Student: The target is YcgZ, a two-component-system connector protein from Enterobacterales, and the site is a mostly helical surface of mixed hydrophobic and charged residues. The binder is a nanobody, with residues numbered sequentially along each chain.

Target: MQQQRWTPGTNKALAPRFEMADMDIPTQQETLGQIVADILRAGQSVNRKAICARLLTKLDGVSSKEMEKHYHGLLALVLGRE

Starting nanobody: EVQLVESGGGLVQAGGSLRLFCAASGFSVDYQTMAWLRQAPGKRREWVADILLDGSTAYADSVKDRFTISRDNAKNTVSLQMNSLKPEDTAIYFCARGKHRDVLEHIGGADRVDYWGQGTQVTVSS

The two are predicted to dock like this:
């Protein structure tokens, strides 16, 4: 029996996914929720400027094109450009 | 790594035109406030123009109607078209990115810049 009850099949070679690519991309709701929580924990007001500032900071550290596209999509949403 | 590289400077006669380019890497110019500043010999660095995320632009009074800032998202560049150049436009021109905290605001001065390029010299002869 596998150590994990429902993980992708046991027949996948060594880390079955290439570094958990698609399944680790969060939804827009998950990322926005985390950003809002972070703003609130910092004692700051939640507004478009604060959310954009956090998204831009995440983009400076991003190494994956998939995550880069994810954050750009969120910026477009927050700015009303989609 | 964030990098800004200016080009297109040179020597030009008064009344002439020049176009500066700023190539950005490590971030997208589409989602940033970008600016041009300049420093003439013996003077402080002076804000020239900026462009916001929504495409809105602002210019220093001394260059208004002569200079145009624009960006090219496909090439990830910002440019400054300089027309009707005067000897007082002689300076080192710097491309700059605004601080994330100040996103959505015109830079208006060096205190809101987080990254600078190395600069490109523009010399306007009489």
């Amino acid at each position: 029996m596998q150590q994990q009850r429902w993980t992708p099949g046991t027949n996948k070679a060594l880390a079955p996914r290439f570094e958990m690519a698609d399944m680790d991309i969060p939804t827009q709701q998950e990322t926005l929720g985390q950003i809002v929580a972070d703003i609130l924990r910092a004692g700051q007001s939640v507004n478009r400027k604060a959310i954009c500032a956090r998204l831009l900071t995440k983009l400076d550290g991003v190494s994956s094109k998939e995550m880069e596209k994810h954050y750009h999509g969120l910026l477009a949403l927050v700015l009303g450009r989609e | 790594e964030v990098q800004l590289v200016e080009s297109g400077g040179g020597l030009v006669q008064a009344g002439g035109s020049l176009r500066l380019f700023c190539a950005a890497s490590g971030f997208s110019v589409d989602y940033q406030t970008m600016a041009w500043l300049r420093q003439a010999p013996g003077k402080r660095r002076e804000w020239v123009a900026d462009i916001l995320l929504d495409g809105s632009t602002a210019y220093a009074d001394s260059v208004k109607d002569r200079f145009t800032i624009s960006r090219d998202n496909a090439k990830n560049t910002v440019s400054l078209q300089m027309n009707s150049l005067k000897p007082e436009d002689t300076a080192i021109y710097f491309c700059a990115r605004g601080k994330h905290r100040d996103v959505l605001e015109h830079i208006g001065g060096a205190d809101r810049v987080d990254y600078w390029g190395q600069g490109t010299q523009v010399t306007v002869s009489s």

How do they meet?

Tutor: All structures and outcomes here are computed predictions, with no lab measurement behind them. The binder's Y31 lies against target H72, L75 and L79, and its L53 also touches L79. In CDR3, H100 and V103 cover target L56, while L104 meets target K49. Binder D30, R97 and E105 form salt bridges with target R81, D60 and K49, respectively.

Student: Gain, loss or no change from D30->P + Y31->L + E105->S?

Tutor: A predicted loss. The edits remove the acids paired with target R81 and K49, along with CDR1's aromatic ring beside target H72, L75 and L79. This candidate has no reliable placement, and no single edit can be blamed. The starting design remains the current lead.

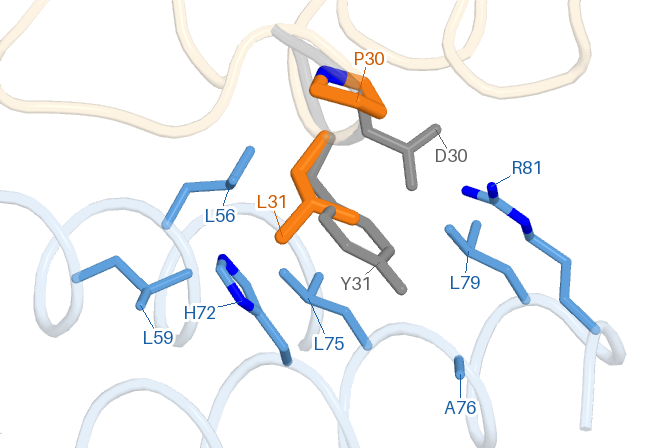
Y31->L and D30->P overlaid on the earlier pose near target H72, L75, L79 and R81, with old side chains gray, new ones orange and target residues blue. Throughout, dashed lines are the polar contacts of just the one model drawn; the description keeps to bonds found in a majority of the models.

Student: What happens to binding with L53->I + H100->N + L104->F?

Tutor: It is predicted to go up. In CDR2, I53 still touches target L79 and adds a backbone hydrogen bond to target R81. N100 keeps histidine's contact with target L56 and hydrogen bonds to T57 and D60. F104 reaches beyond target K49 to R48 and L79. Broader packing may help, though the credit cannot be divided. This becomes the current lead.

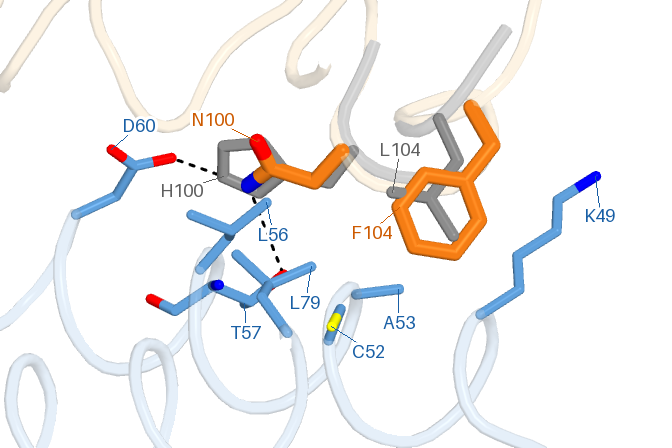
H100->N and L104->F beside target K49, L56, T57, D60 and L79.

Student: Is V29->I + Q32->Y + N100->L harmful or helpful?

Tutor: Very harmful, the prediction suggests. In the current lead, V29 makes no lasting contact, but Q32 and N100 both rest against target L56. Leucine cannot supply N100's side-chain hydrogen bonds, and tyrosine may crowd the spot. Without a convincing complex, either explanation is tentative.

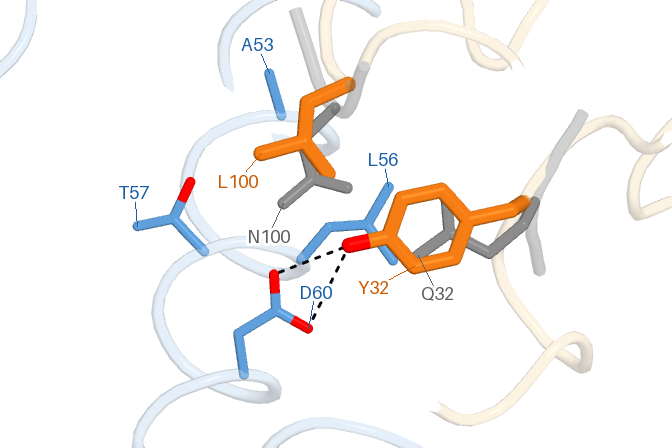
N100->L and Q32->Y near target A53, L56, T57 and D60.

Student: Gain, loss or no change from Q32->R?

Tutor: A large computed loss, with no dependable binding arrangement. A long, charged side chain may fit poorly where this CDR1 glutamine meets the target's hydrophobic L56.

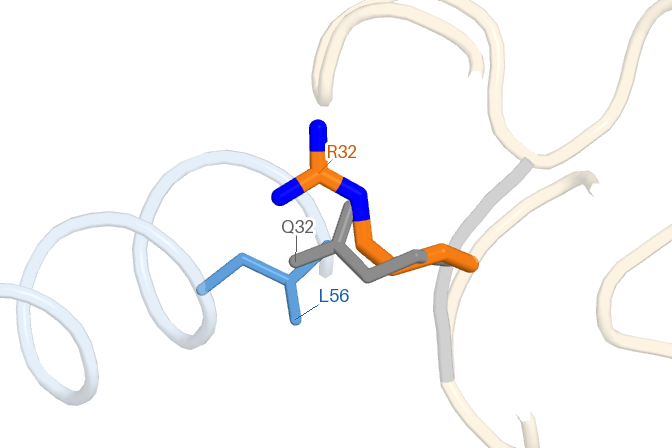
Q32->R next to target L56.

Student: What happens to binding with the binder's T57->I?

Tutor: It is expected to stay put. Neither side chain at this CDR2 position keeps contact with the target, which probably explains the indifference. The edit is not kept.

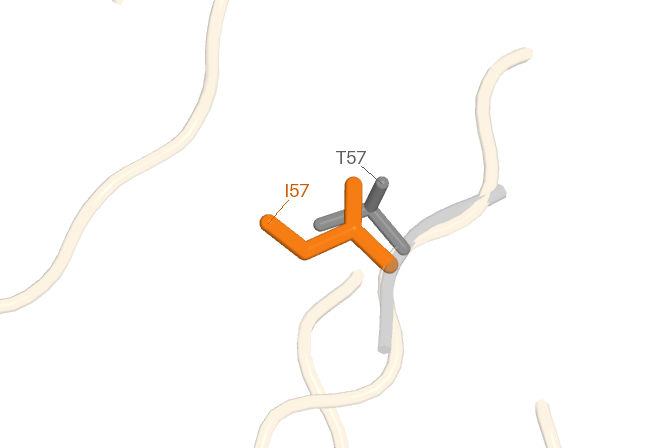
Binder T57->I, with no target residue near enough to draw.

Student: Is I53->D harmful or helpful?

Tutor: Very harmful in the prediction, which leaves the docking uncertain. Isoleucine offers target L79 a hydrophobic partner. Aspartate presumably pays to shed water there, even with the target's positive R81 nearby.

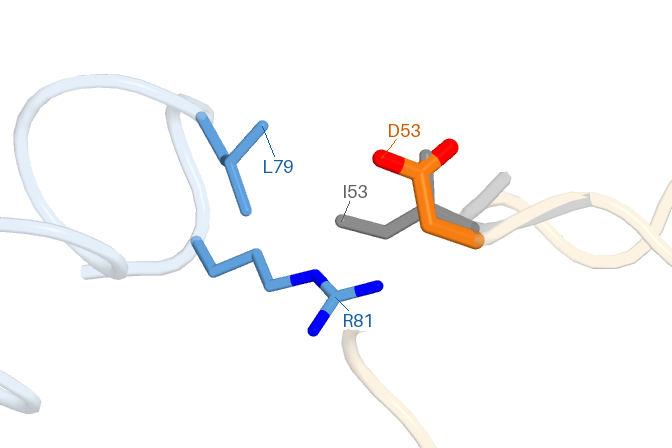
I53->D overlaid on the earlier pose, with target L79 and R81.

Student: Gain, loss or no change from R97->Q?

Tutor: A large predicted loss. Glutamine is shorter and neutral, so it cannot reproduce this CDR3 arginine's salt bridge to target D60. The candidate finds no clear position, suggesting that the bridge is an anchor.

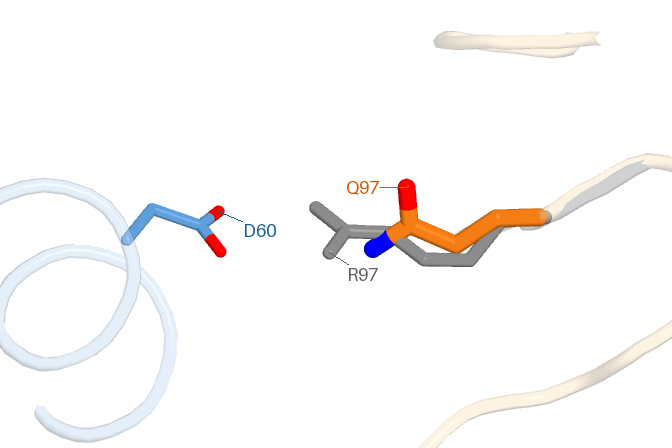
R97->Q overlaid on the earlier pose, opposite target D60.

Student: What happens to binding with F104->W?

Tutor: It is predicted to fall sharply. Phenylalanine fits among target R48, K49 and L79, and the larger ring may not. The new complex is too uncertain to confirm that.

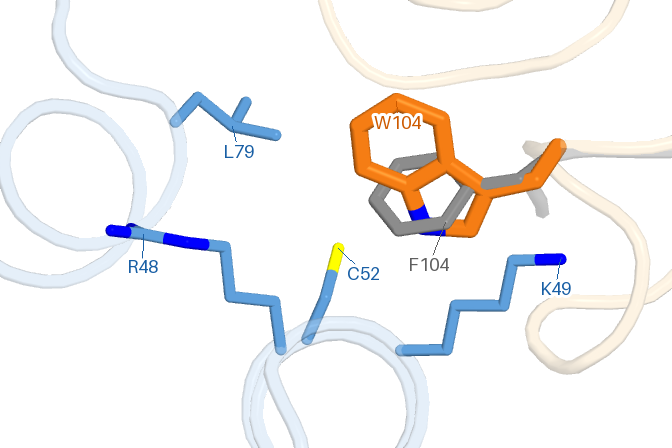
F104->W among target R48, K49, C52 and L79.

Student: Is S28->A + N100->S + E105->D harmful or helpful?

Tutor: Very harmful, as modelled, with no trustworthy placement. Binder S28 only grazes target H72. The other edits shorten side chains that reach target T57 and D60, from N100, and target K49, from E105. Lost reach is plausible, but the effects are not separated.

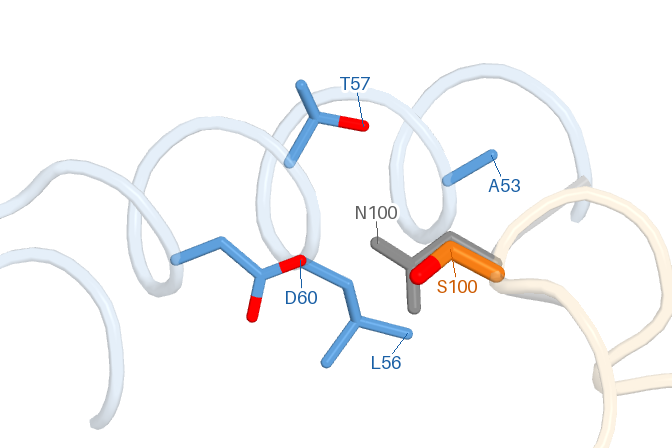
N100->S beside target A53, L56, T57 and D60.

Student: Gain, loss or no change from N100->P?

Tutor: A large loss is predicted, and the complex is unresolved. Proline lacks the amide that hydrogen bonds to target T57 and D60, and its constrained backbone could also reshape CDR3.

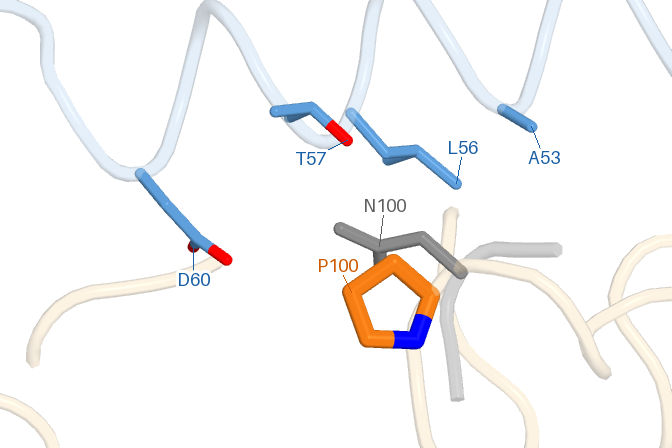
N100->P facing target A53, L56, T57 and D60.

Student: What happens to binding with R101->F?

Tutor: It is expected to go down. This CDR3 arginine brushes target K49 and A53, whereas phenylalanine settles against K49. Those contacts do not explain the loss.

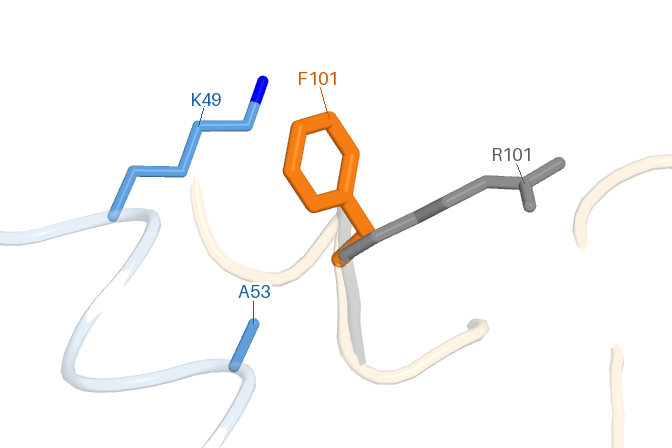
R101->F near target K49 and A53.

Student: Is R97->H harmful or helpful?

Tutor: Very harmful, by prediction, with no settled docking. Histidine is shorter than arginine and mostly uncharged at neutral pH, so it is probably a poor partner for target D60.

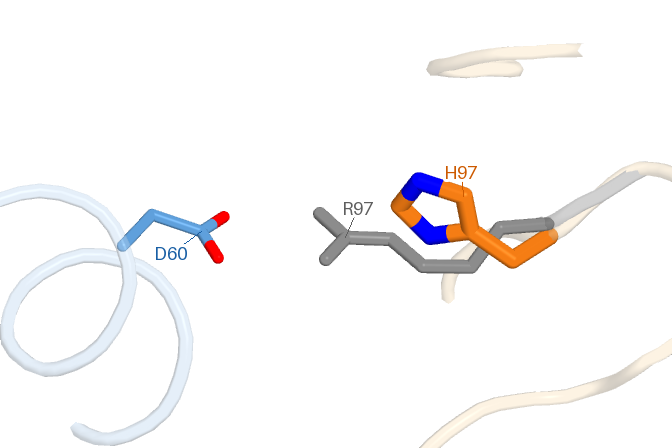
R97->H overlaid on the earlier pose, with target D60.

Student: Gain, loss or no change from Y31->K?

Tutor: A large modelled loss. The current lead's tyrosine spreads across target H72, L75, L79 and R81. No reliable complex emerges with lysine, which may suffer both from lacking a ring and from bringing positive charge near R81.

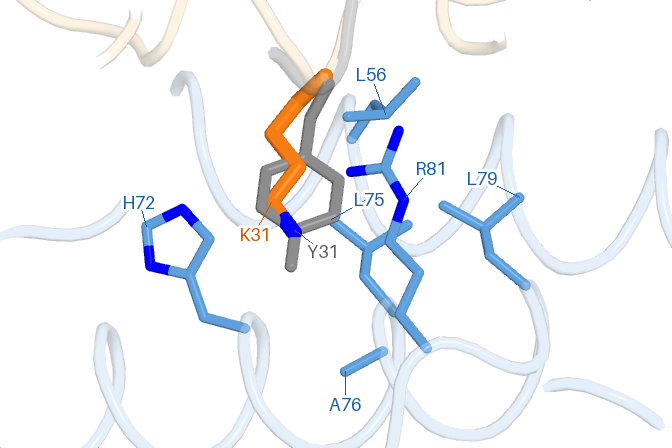
Y31->K overlaid on the earlier pose, among target H72, L75, L79 and R81.

Student: What happens to binding with D30->E + R97->Y + R101->F?

Tutor: It is predicted to drop steeply, leaving the placement unclear. Losing the bridge to target D60 is a likely contributor. However, R101->F is unfavorable alone, and changing D30 might disturb its backbone hydrogen bond to target R81.

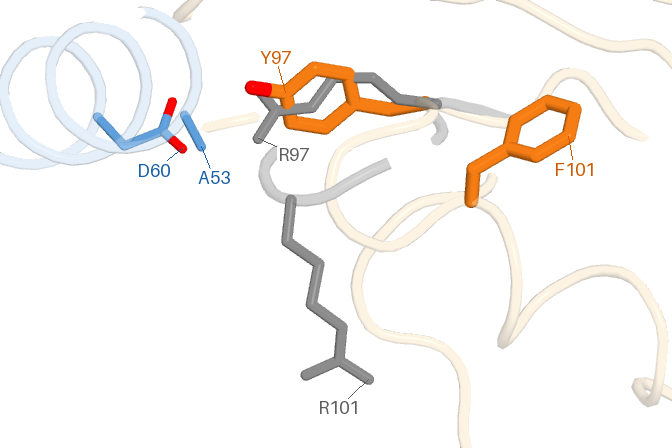
R101->F and R97->Y overlaid on the earlier pose, near target A53 and D60.

Student: Is G108->R harmful or helpful?

Tutor: Helpful, according to the prediction. Neither residue holds a contact with the target, so the interface offers no explanation. Replacing flexible glycine might influence CDR3's shape, but that is conjecture. This candidate becomes the current lead.

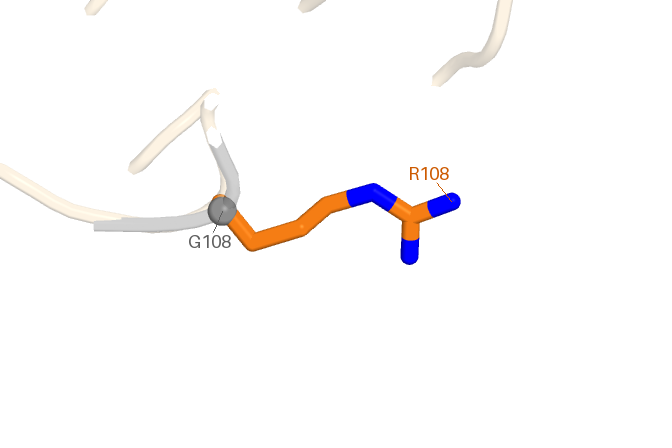
G108->R, with no target residue close enough to show.

Student: Gain, loss or no change from R101->E?

Tutor: A predicted gain. Glutamate, like arginine, only skims target K49 and A53. A negative charge may suit the neighborhood of K49 better, although charge alone does not explain why neutral phenylalanine fares worse than arginine. The edit joins the current lead.

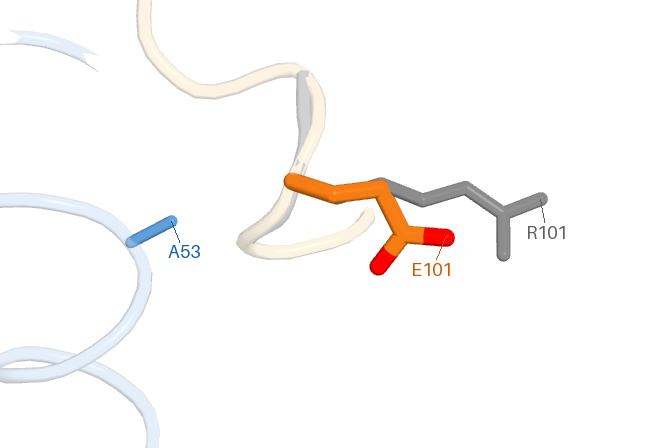
R101->E beside target A53.

Student: What happens to binding with Q32->R on this current lead?

Tutor: It is predicted to go far down. Arginine keeps the contact with target L56 and even adds a salt bridge to target D60. It might compete with binder R97 and N100, which already engage D60. An extra bridge need not improve a design.

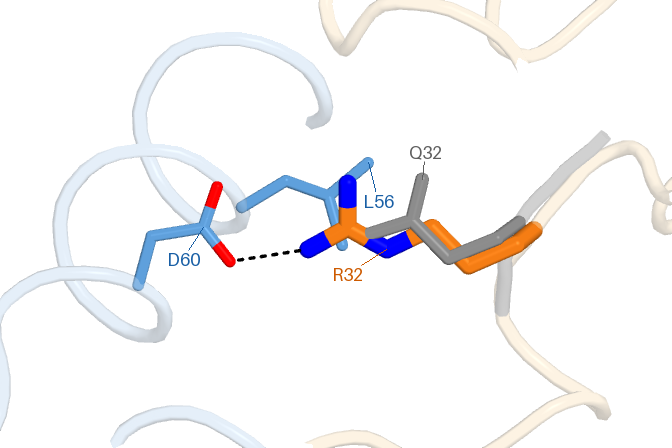
Q32->R with target L56 and D60.

Student: Is F104->W harmful or helpful in this background?

Tutor: Very harmful, as computed. Phenylalanine now touches target R48, K49, C52 and L79. Tryptophan loses R48, and binder Q32 also loses its contact with target L56, suggesting that the extra bulk shifts the wider interface.

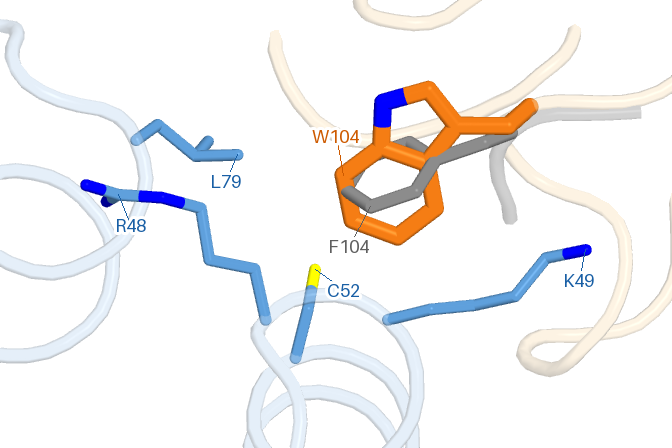
F104->W beside target R48, K49, C52 and L79.

Student: Gain, loss or no change from E105->D?

Tutor: Essentially no predicted change. The shorter acid still forms the salt bridge to target K49, so length seems to matter little here. The current lead keeps E105.

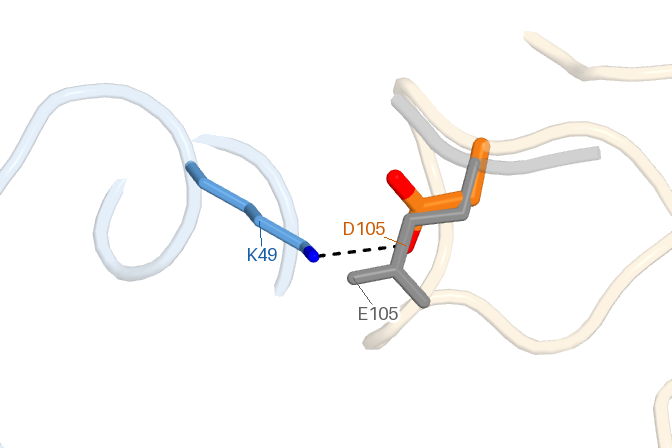
E105->D opposite target K49.

Student: Which design is best overall?

Tutor: The one carrying L53->I + H100->N + R101->E + L104->F + G108->R. It is predicted to bind far better than the start, with moderate confidence in its interface.

Final nanobody: EVQLVESGGGLVQAGGSLRLFCAASGFSVDYQTMAWLRQAPGKRREWVADILIDGSTAYADSVKDRFTISRDNAKNTVSLQMNSLKPEDTAIYFCARGKNEDVFEHIRGADRVDYWGQGTQVTVSS

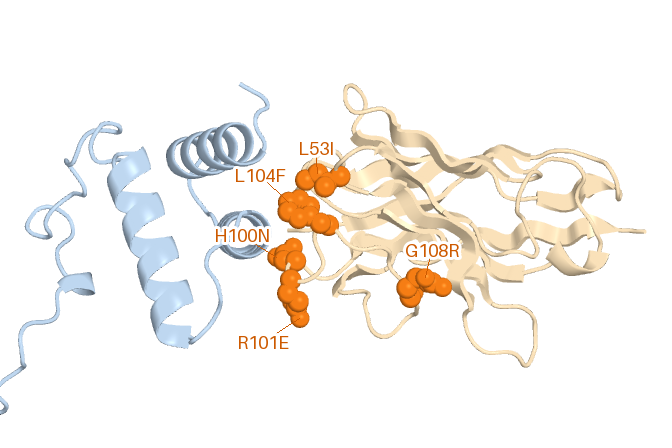
The whole final complex, with the target pale blue, the binder pale orange and side chains that differ from the start as orange spheres.

Student: What does this target want from a binder?

Tutor: The predictions favor fitted hydrophobic cover for the target's leucines. That means aromatic Y31 over target L75 and L79, aliphatic I53 beside L79, and F104 spanning target R48, K49, C52 and L79. Neutral Q32 and nonpolar V103 rest against target L56.

They also favor polar partners around that patch: positive R97 for target D60, hydrogen-bonding N100 for target T57 and D60, D30 for target R81, and either acid at binder position 105 for target K49. The gain from I53, N100 and F104 belongs to them as a group, while binder E101 and R108 each help for less evident reasons.

They argue against lysine at binder position 31, arginine at 32, aspartate at 53, proline at 100, phenylalanine at 101, the larger tryptophan at 104, and giving up the arginine at 97.